# An antibody Fv against a Microviridae nonstructural protein

The starting design is an antibody Fv, modelled against the strands and helices of a nonstructural protein from Microviridae sp.

Target sequence, possibly a single domain: MEKINVYTVQDLKAQQWLEPMCMTEFQVDEWLFSAVNDLKTDWNKYSSDFVLFEMGSFDPISGELLLTTKKALRSLSSYKKQEA

Starting design: VH: QVQLQQSDAELVKPGASVKISCKASGYTLYFPGMHWAKQKPEQGLEWIGYINASEGIIKYNEKFKGKATLTADKSSSTAYMQLNSLTSEDSAVYFCKRAGDFHWGQGTTLTVSS VL: DIQMTQSPASLSVSVGETVTITCRASENIKKELAWYQQKQGKSPQLLVYAANNLMDGVPSRFSGSGSGTQYSLKINSLQSEDFGSYYCQHESDTTLTFGGGTRLEIK

Modelled complex:
Amino acid sequence: MEKINVYTVQDLKAQQWLEPMCMTEFQVDEWLFSAVNDLKTDWNKYSSDFVLFEMGSFDPISGELLLTTKKALRSLSSYKKQEA
Amino acid sequence: QVQLQQSDAELVKPGASVKISCKASGYTLYFPGMHWAKQKPEQGLEWIGYINASEGIIKYNEKFKGKATLTADKSSSTAYMQLNSLTSEDSAVYFCKRAGDFHWGQGTTLTVSS
Amino acid sequence: DIQMTQSPASLSVSVGETVTITCRASENIKKELAWYQQKQGKSPQLLVYAANNLMDGVPSRFSGSGSGTQYSLKINSLQSEDFGSYYCQHESDTTLTFGGGTRLEIK
Repeated sequence: MEKINVYTVQDLKAQQWLEPMCMTEFQVDEWLFSAVNDLKTDWNKYSSDFVLFEMGSFDPISGELLLTTKKALRSLSSYKKQEA
Repeated sequence: QVQLQQSDAELVKPGASVKISCKASGYTLYFPGMHWAKQKPEQGLEWIGYINASEGIIKYNEKFKGKATLTADKSSSTAYMQLNSLTSEDSAVYFCKRAGDFHWGQGTTLTVSS
Repeated sequence: DIQMTQSPASLSVSVGETVTITCRASENIKKELAWYQQKQGKSPQLLVYAANNLMDGVPSRFSGSGSGTQYSLKINSLQSEDFGSYYCQHESDTTLTFGGGTRLEIK
């Protein structure tokens, strides 16, 4: 069973946080590769203004939610495809 | 927790080559860019280069062209750095870092000794 | 290529003092600058991201500031665990640039 983490995204300009999400590491990477490369989104346009955070874990067997010190993982620009 | 796991410390002879690995967790079909840096004992950090296998982009610091060769294996989510024609000047800790990430691999110590 | 000039290269101070470390970029880097602390034998550890955002768990005596080409890390009321090396870092799309580092030593 894959570990489920609690993630959020910081908007550096607005100094606001996205509602937290419980996802595996695979799920969050898949989501953000898709979202950041969607030309219709602010995340595509301003990807460097957003930061992915890990803030805990969730055990789907026990239902236990553990929050931890928030850890900045990477800029959302890390998901943006490079132009050749 | 997103982690980079680098290969173990290496002790090698001058003139040899070495291949250092950096494995990332959580990758899928897209292999993100990876940076490499060098730090000699009690010295600063130097950028070696960048590889993004999914985009077909490789960029080197001019100082390391011919010394370092960067490759990646998407299926194992692993980046590699080969260092050639080793001398004592290559003795250092080598770090990898996913592009855009704030956190580094644990480092791989290379000792080049006769 | 962007150049980062970090000063001072070393600093000898006593516990309780306040220090400021600076980084100057050769061009506007739009607050895309991180500060790292490095203890002997360890990888760099993030203190501040995006110029002025303090990582959770980092003591509030640390603060980052700056914009454009001028950036600073300030440490108020130094503690014994704060001695070590400090680096600024800028990342563009395909390159990393480091400041030369600051060794902070006990007086």

Every structure and binding effect here comes from computation rather than measurement. H: and L: mark the binder's heavy and light chains, and unprefixed positions belong to the target. Numbering runs sequentially along each chain.

CDR-H3 lies along a target strand, making backbone hydrogen bonds to Leu73 and Ser75 and salt bridges to Arg74 and nearby Asp29. Beside it, L:Tyr49 covers a largely hydrophobic patch. CDR-H1 meets the helix carrying Phe26 and Phe33, while CDR-H2 reaches the tail around Gln82.

Each mutant is built on and compared with the reference, the best design so far.

## The heavy-chain loops and the hydrophobic patch

The first mutant combines H:Tyr30 to Arg with H:Asn52 to Glu. The tyrosine rests on Phe33, and the asparagine grazes Gln82. With these swaps, predicted binding is essentially unaffected, so the reference stays. H:Arg30 forms a salt bridge with Glu30 and H:Phe31 takes over at Phe33, but H:Glu52 finds no steady partner and the backbone bond to Ser75 disappears. Gains and losses may cancel.

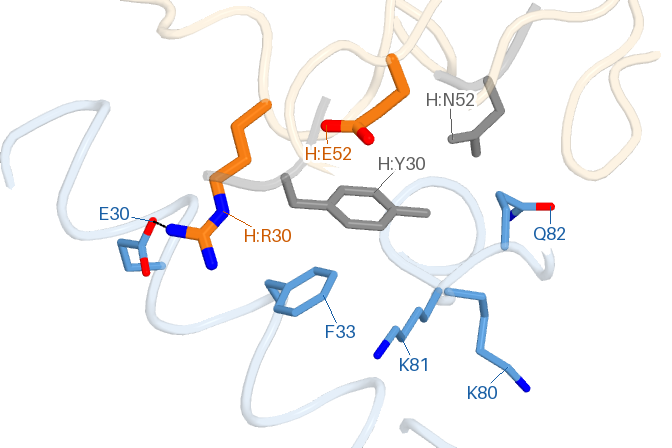
H:Tyr30 to Arg and H:Asn52 to Glu, with old side chains gray, new ones orange, and target residues including Glu30, Phe33 and Gln82 blue. Here and below, any dashes link polar atoms that lie close in one sampled model; the discussion ignores those that don't recur across predictions.

Next come H:Tyr50 to Phe, at a faint contact with Gln82, and H:Asp101 to Thr, at the salt bridge with Arg74. The predicted verdict: a severely impaired binder. The model cannot place it reliably. Losing the charge opposite Arg74 is a plausible cause, though the swaps are not separated.

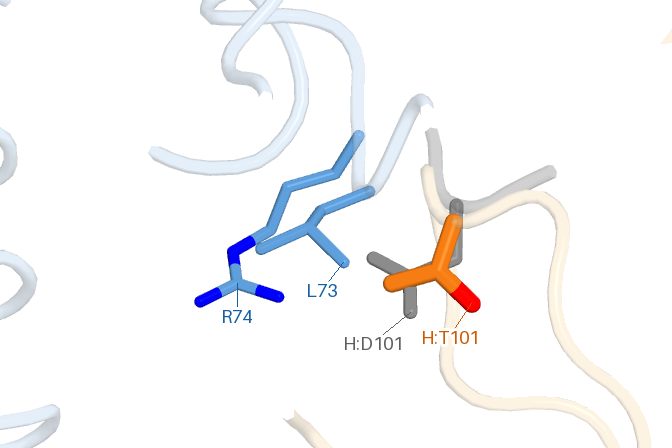
H:Asp101 to Thr beside Leu73 and Arg74.

Another mutant joins H:Gly26 to Val, H:Tyr30 to Trp and L:Tyr49 to Ser. The glycine skims Glu25 and H:Tyr30 meets Phe33, while L:Tyr49 hydrogen-bonds to Gln10 and covers Val51, Phe53 and Ala72. In this mutant, modelled recognition of the target is far poorer than in the reference. No dependable pose emerges. Serine is probably too small to cover that patch, but either heavy-chain swap could contribute.

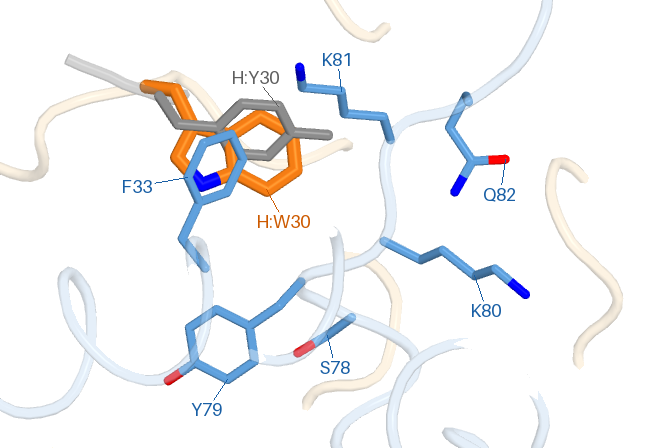
H:Tyr30 to Trp with Phe33 and the stretch from Ser78 to Gln82.

L:Asn53 to Tyr changes a residue that only brushes Gln10, Leu12 and Gln15. Expected affinity roughly matches the reference, and the swap is left behind. The tyrosine leans on Leu12 and bonds to its backbone, while L:Ala50 loses its hold there. One contact seems to replace another.

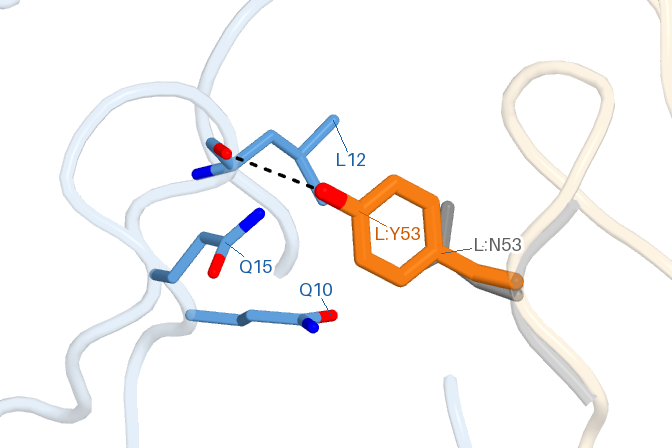
L:Asn53 to Tyr near Gln10, Leu12 and Gln15.

H:Tyr30 to Arg returns at the Phe33 contact, now with H:Phe102 to Ser. The phenylalanine nestles among Val51, Ala72, Leu73 and Arg74, its backbone bonded to Leu73. Computationally, this mutant binds very unfavorably compared with the reference. Its placement is uncertain. Since the arginine is tolerated in the first mutant, suspicion falls on losing the phenylalanine's hydrophobic ring.

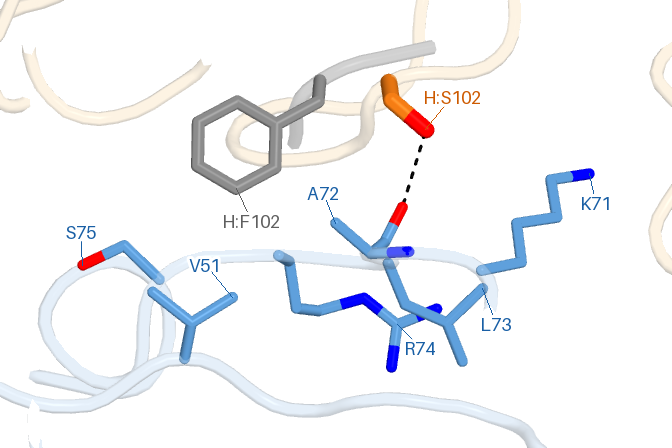
H:Phe102 to Ser with Val51 and the strand from Lys71 to Ser75.

Pairing H:Tyr50 to Gln with H:Phe102 to Gln alters the glancing Gln82 contact and that same ring beside Leu73. The model suggests that this leaves affinity far lower than before. It offers no trustworthy pose. Polar glutamine is probably a poor substitute for the phenyl ring, although H:Gln50 may share the blame.

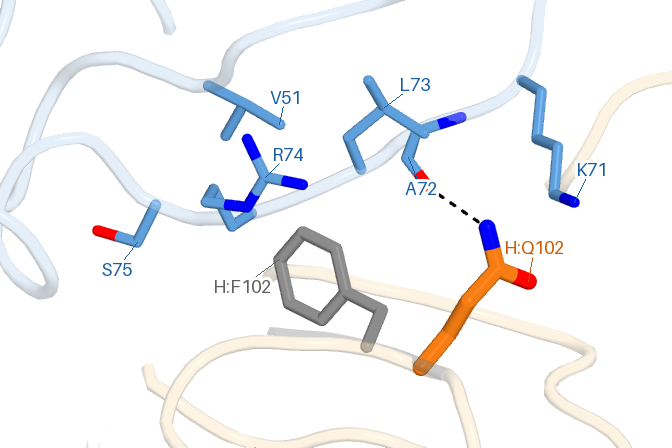
H:Phe102 to Gln near Val51, Ala72, Leu73 and Arg74.

H:Thr28 to Asp and L:Tyr49 to Ala change, respectively, a contact with Phe26 and the ring over Val51 and Phe53. For this pair, predicted binding suffers badly. The binder has no reliable position. Uncovering the patch could explain it, as could putting a charge against Phe26.

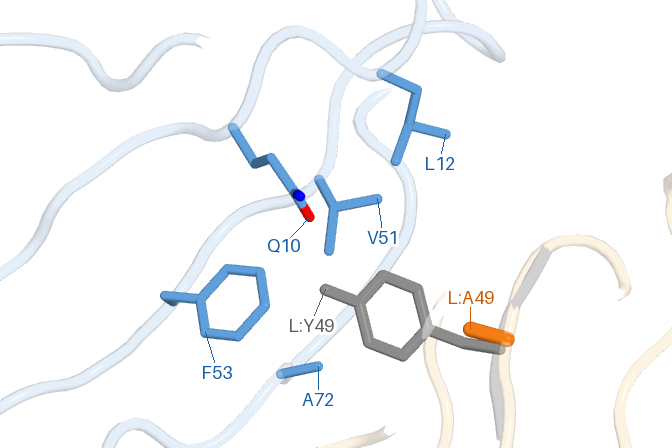
L:Tyr49 to Ala, laid onto the earlier design's pose, with Gln10, Val51, Phe53 and Ala72.

The next mutant carries H:Tyr27 to Asp, H:Phe102 to Tyr and L:Asp56 to Leu. H:Tyr27 grazes Phe26 and Asp29, H:Phe102 sits against the strand, and L:Asp56 touches Thr69 and holds Lys70 by a salt bridge and a hydrogen bond. The computed verdict: a greatly impaired binder. Without a credible pose, the cause stays open, though the lost charge and the added hydroxyl are both candidates. The starting design remains the reference.

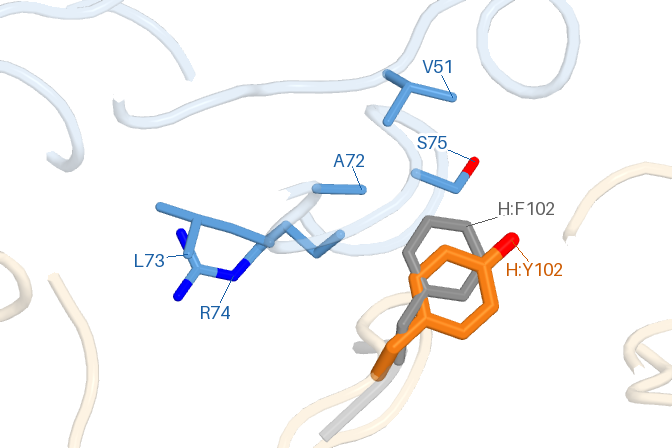
H:Phe102 to Tyr, laid onto the earlier design's pose, with Val51 and Ala72 through Ser75.

## Around Asp29, Arg74 and Ser78

H:Gly26 to Tyr and H:Gly100 to Lys add side chains where there are none. The first glycine skims Glu25, and the second makes the backbone bond to Ser75. In this mutant, predicted recognition improves, and it becomes the reference. H:Tyr26 lies against Glu25 and Asp29, hydrogen-bonding to the latter. H:Lys100 keeps the backbone bond, bonds to Ser77 and touches Ser78, which also gains a bond from the H:Ala99 backbone. Both side chains appear to reach unused polar surface, so neither takes sole credit.

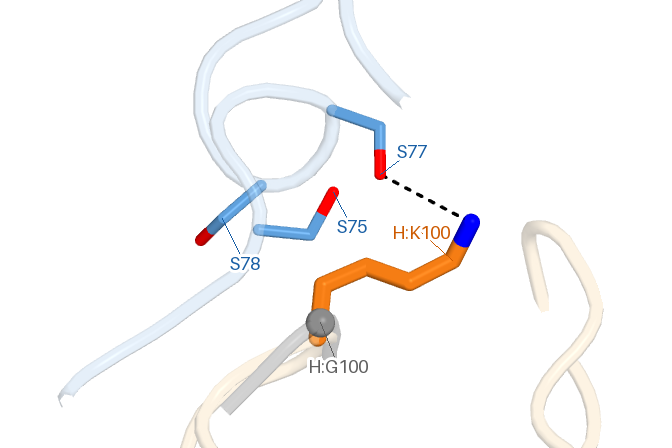
H:Gly100 to Lys with Ser75, Ser77 and Ser78.

H:Ser54 to Asp changes a residue with no steady contact, while H:Asp101 to Glu lengthens the partner of Arg74. With both on the binder, expected affinity increases, and both carry forward. H:Glu101 keeps the salt bridge, and H:Asp54 remains unengaged. Elsewhere, L:Ala50 regains Leu12 while H:Ser25 loses its bond to Glu25. The longer acid may fit more comfortably, but the contacts give no clear explanation.

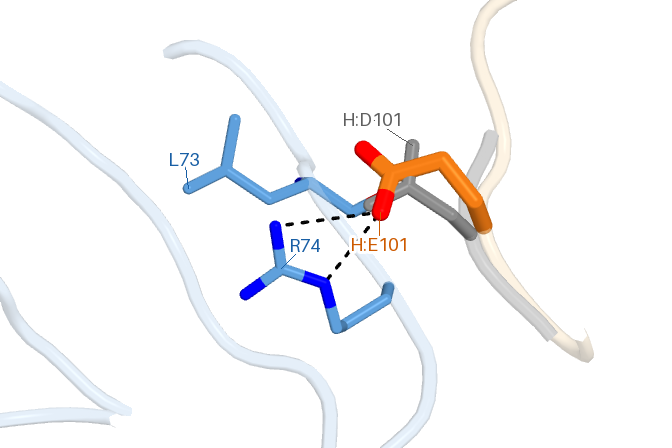
H:Asp101 to Glu beside Leu73 and Arg74.

H:Ala99 to Ile enlarges a residue whose backbone bonds to Ser78. Computationally, this mutant binds favorably compared with the reference and replaces it. Isoleucine keeps the bond and adds packing against Ser78. H:Tyr50 and H:Asn52 now hydrogen-bond to Gln82, although H:Glu55 loses some tail contacts. The branched side chain may fill spare room and subtly reseat CDR-H2.

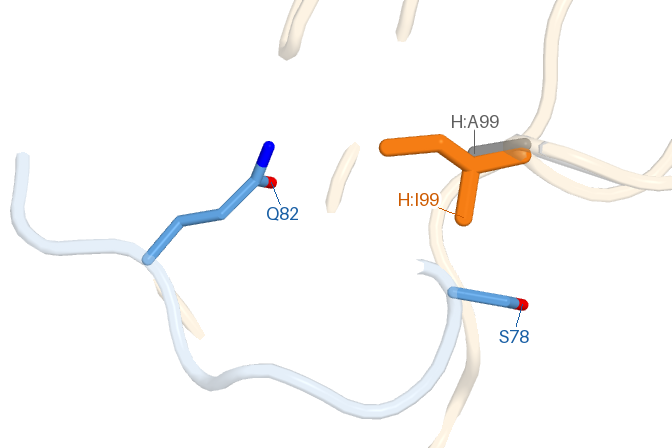
H:Ala99 to Ile with Ser78 and Gln82.

## Phe33, Ser48 and the Lys71–Arg74 strand

H:Tyr30 to Ser replaces the ring resting on Phe33. The model suggests that this leaves affinity much lower than before, so the reference stands. Serine hardly reaches Phe33, H:Tyr26 loses contact with Phe26, and H:Arg98 loses both its Asp29 salt bridge and its packing against Arg74. In this setting, the swap seems to unsettle contacts well beyond its own.

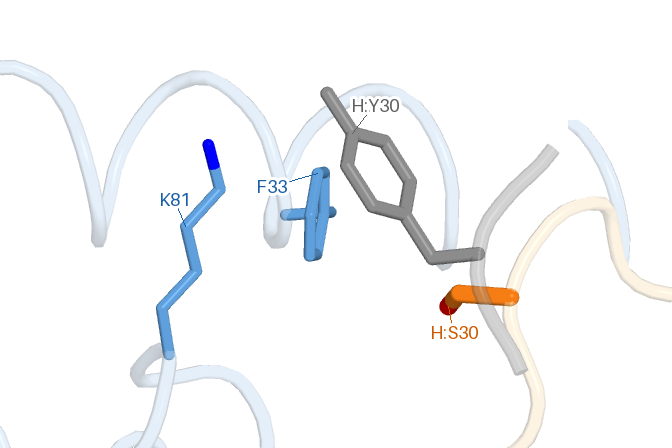
H:Tyr30 to Ser near Phe33 and Lys81.

H:Tyr30 to Ser then appears alongside H:Tyr27 to Val and H:His103 to Arg. In the reference, H:Tyr30 meets Phe33, H:Tyr27 brushes Phe26, and the histidine touches Lys71 and bonds to the Ala72 backbone. With this trio, predicted binding improves, giving a new reference. H:Ser30 and H:Pro32 both settle against Phe33, while H:Val27 still only brushes Phe26. H:Arg103 lies along Lys71 and Leu73, despite the nearby positive charges of Lys71 and Arg74. The companion swaps may let CDR-H1 sit differently, making serine acceptable, but their separate roles are unknown.

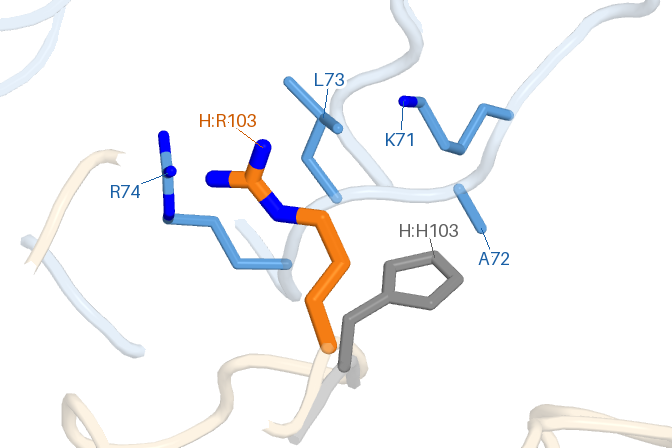
H:His103 to Arg with Lys71, Ala72, Leu73 and Arg74.

L:Glu32 to His alters a marginal contact with Ser48. In this mutant, computed recognition about equals that of the reference, which stays. Histidine also just skims Ser48, probably too loosely for its chemistry to matter.

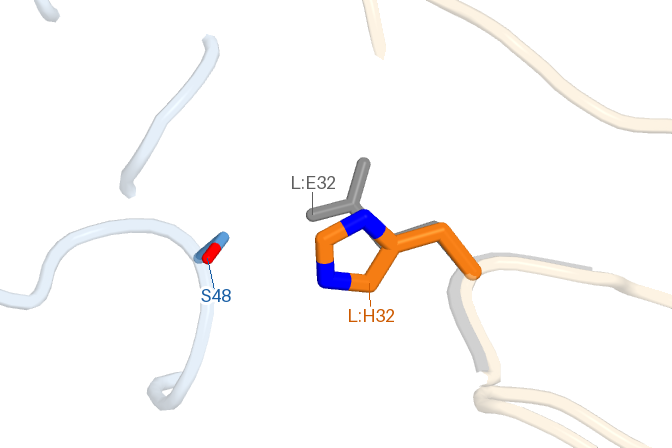
L:Glu32 to His beside Ser48.

H:Glu101 to Ile puts a hydrophobic residue in place of the acid paired with Arg74. Expected affinity decreases sharply relative to the reference, and the swap is dropped. No reliable pose remains. Isoleucine cannot form the salt bridge, and the earlier threonine mutant also fits a need for negative charge here.

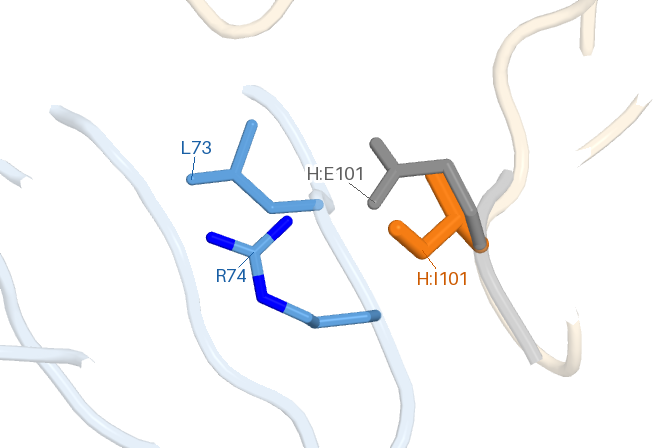
H:Glu101 to Ile beside Leu73 and Arg74.

## The whole interface

The best design overall carries H:Gly26 to Tyr, H:Tyr27 to Val, H:Tyr30 to Ser, H:Ser54 to Asp, H:Ala99 to Ile, H:Gly100 to Lys, H:Asp101 to Glu and H:His103 to Arg, with the light chain unchanged. It is predicted to bind far better than the start, through a confidently modelled interface.

Final design: VH: QVQLQQSDAELVKPGASVKISCKASYVTLSFPGMHWAKQKPEQGLEWIGYINADEGIIKYNEKFKGKATLTADKSSSTAYMQLNSLTSEDSAVYFCKRIKEFRWGQGTTLTVSS VL: DIQMTQSPASLSVSVGETVTITCRASENIKKELAWYQQKQGKSPQLLVYAANNLMDGVPSRFSGSGSGTQYSLKINSLQSEDFGSYYCQHESDTTLTFGGGTRLEIK

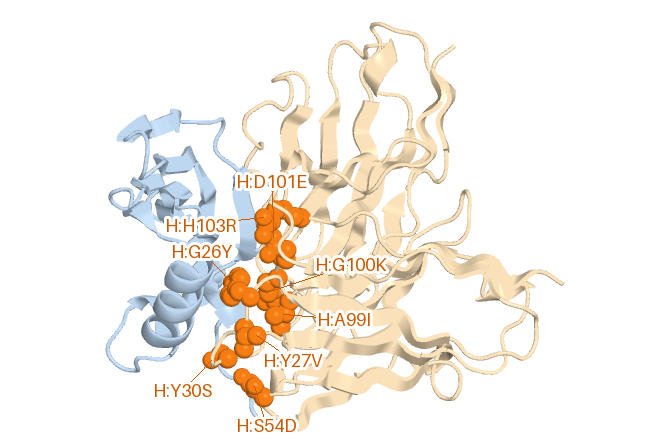
The final complex, with the target pale blue, the binder pale orange and side chains that differ from the start as orange spheres.

The predictions favor a CDR-H3 that pairs its backbone with Leu73 and Ser75, sets H:Arg98 against Asp29 and offers Arg74 an acid at H:101. They favor isoleucine's bulk over alanine at H:99 and, as a pair, long hydrogen-bonding side chains at H:26 and H:100. The rings of H:Phe102 and L:Tyr49 appear to anchor the hydrophobic patch, though neither is tested alone.

They argue against neutralizing H:101 or trading those rings for small or polar side chains, and show little return from the peripheral swaps at L:32 and L:53. Opposite Phe33, context matters: serine at H:30 is disfavored alone, yet belongs to a favored combination that keeps CDR-H1 against the helix.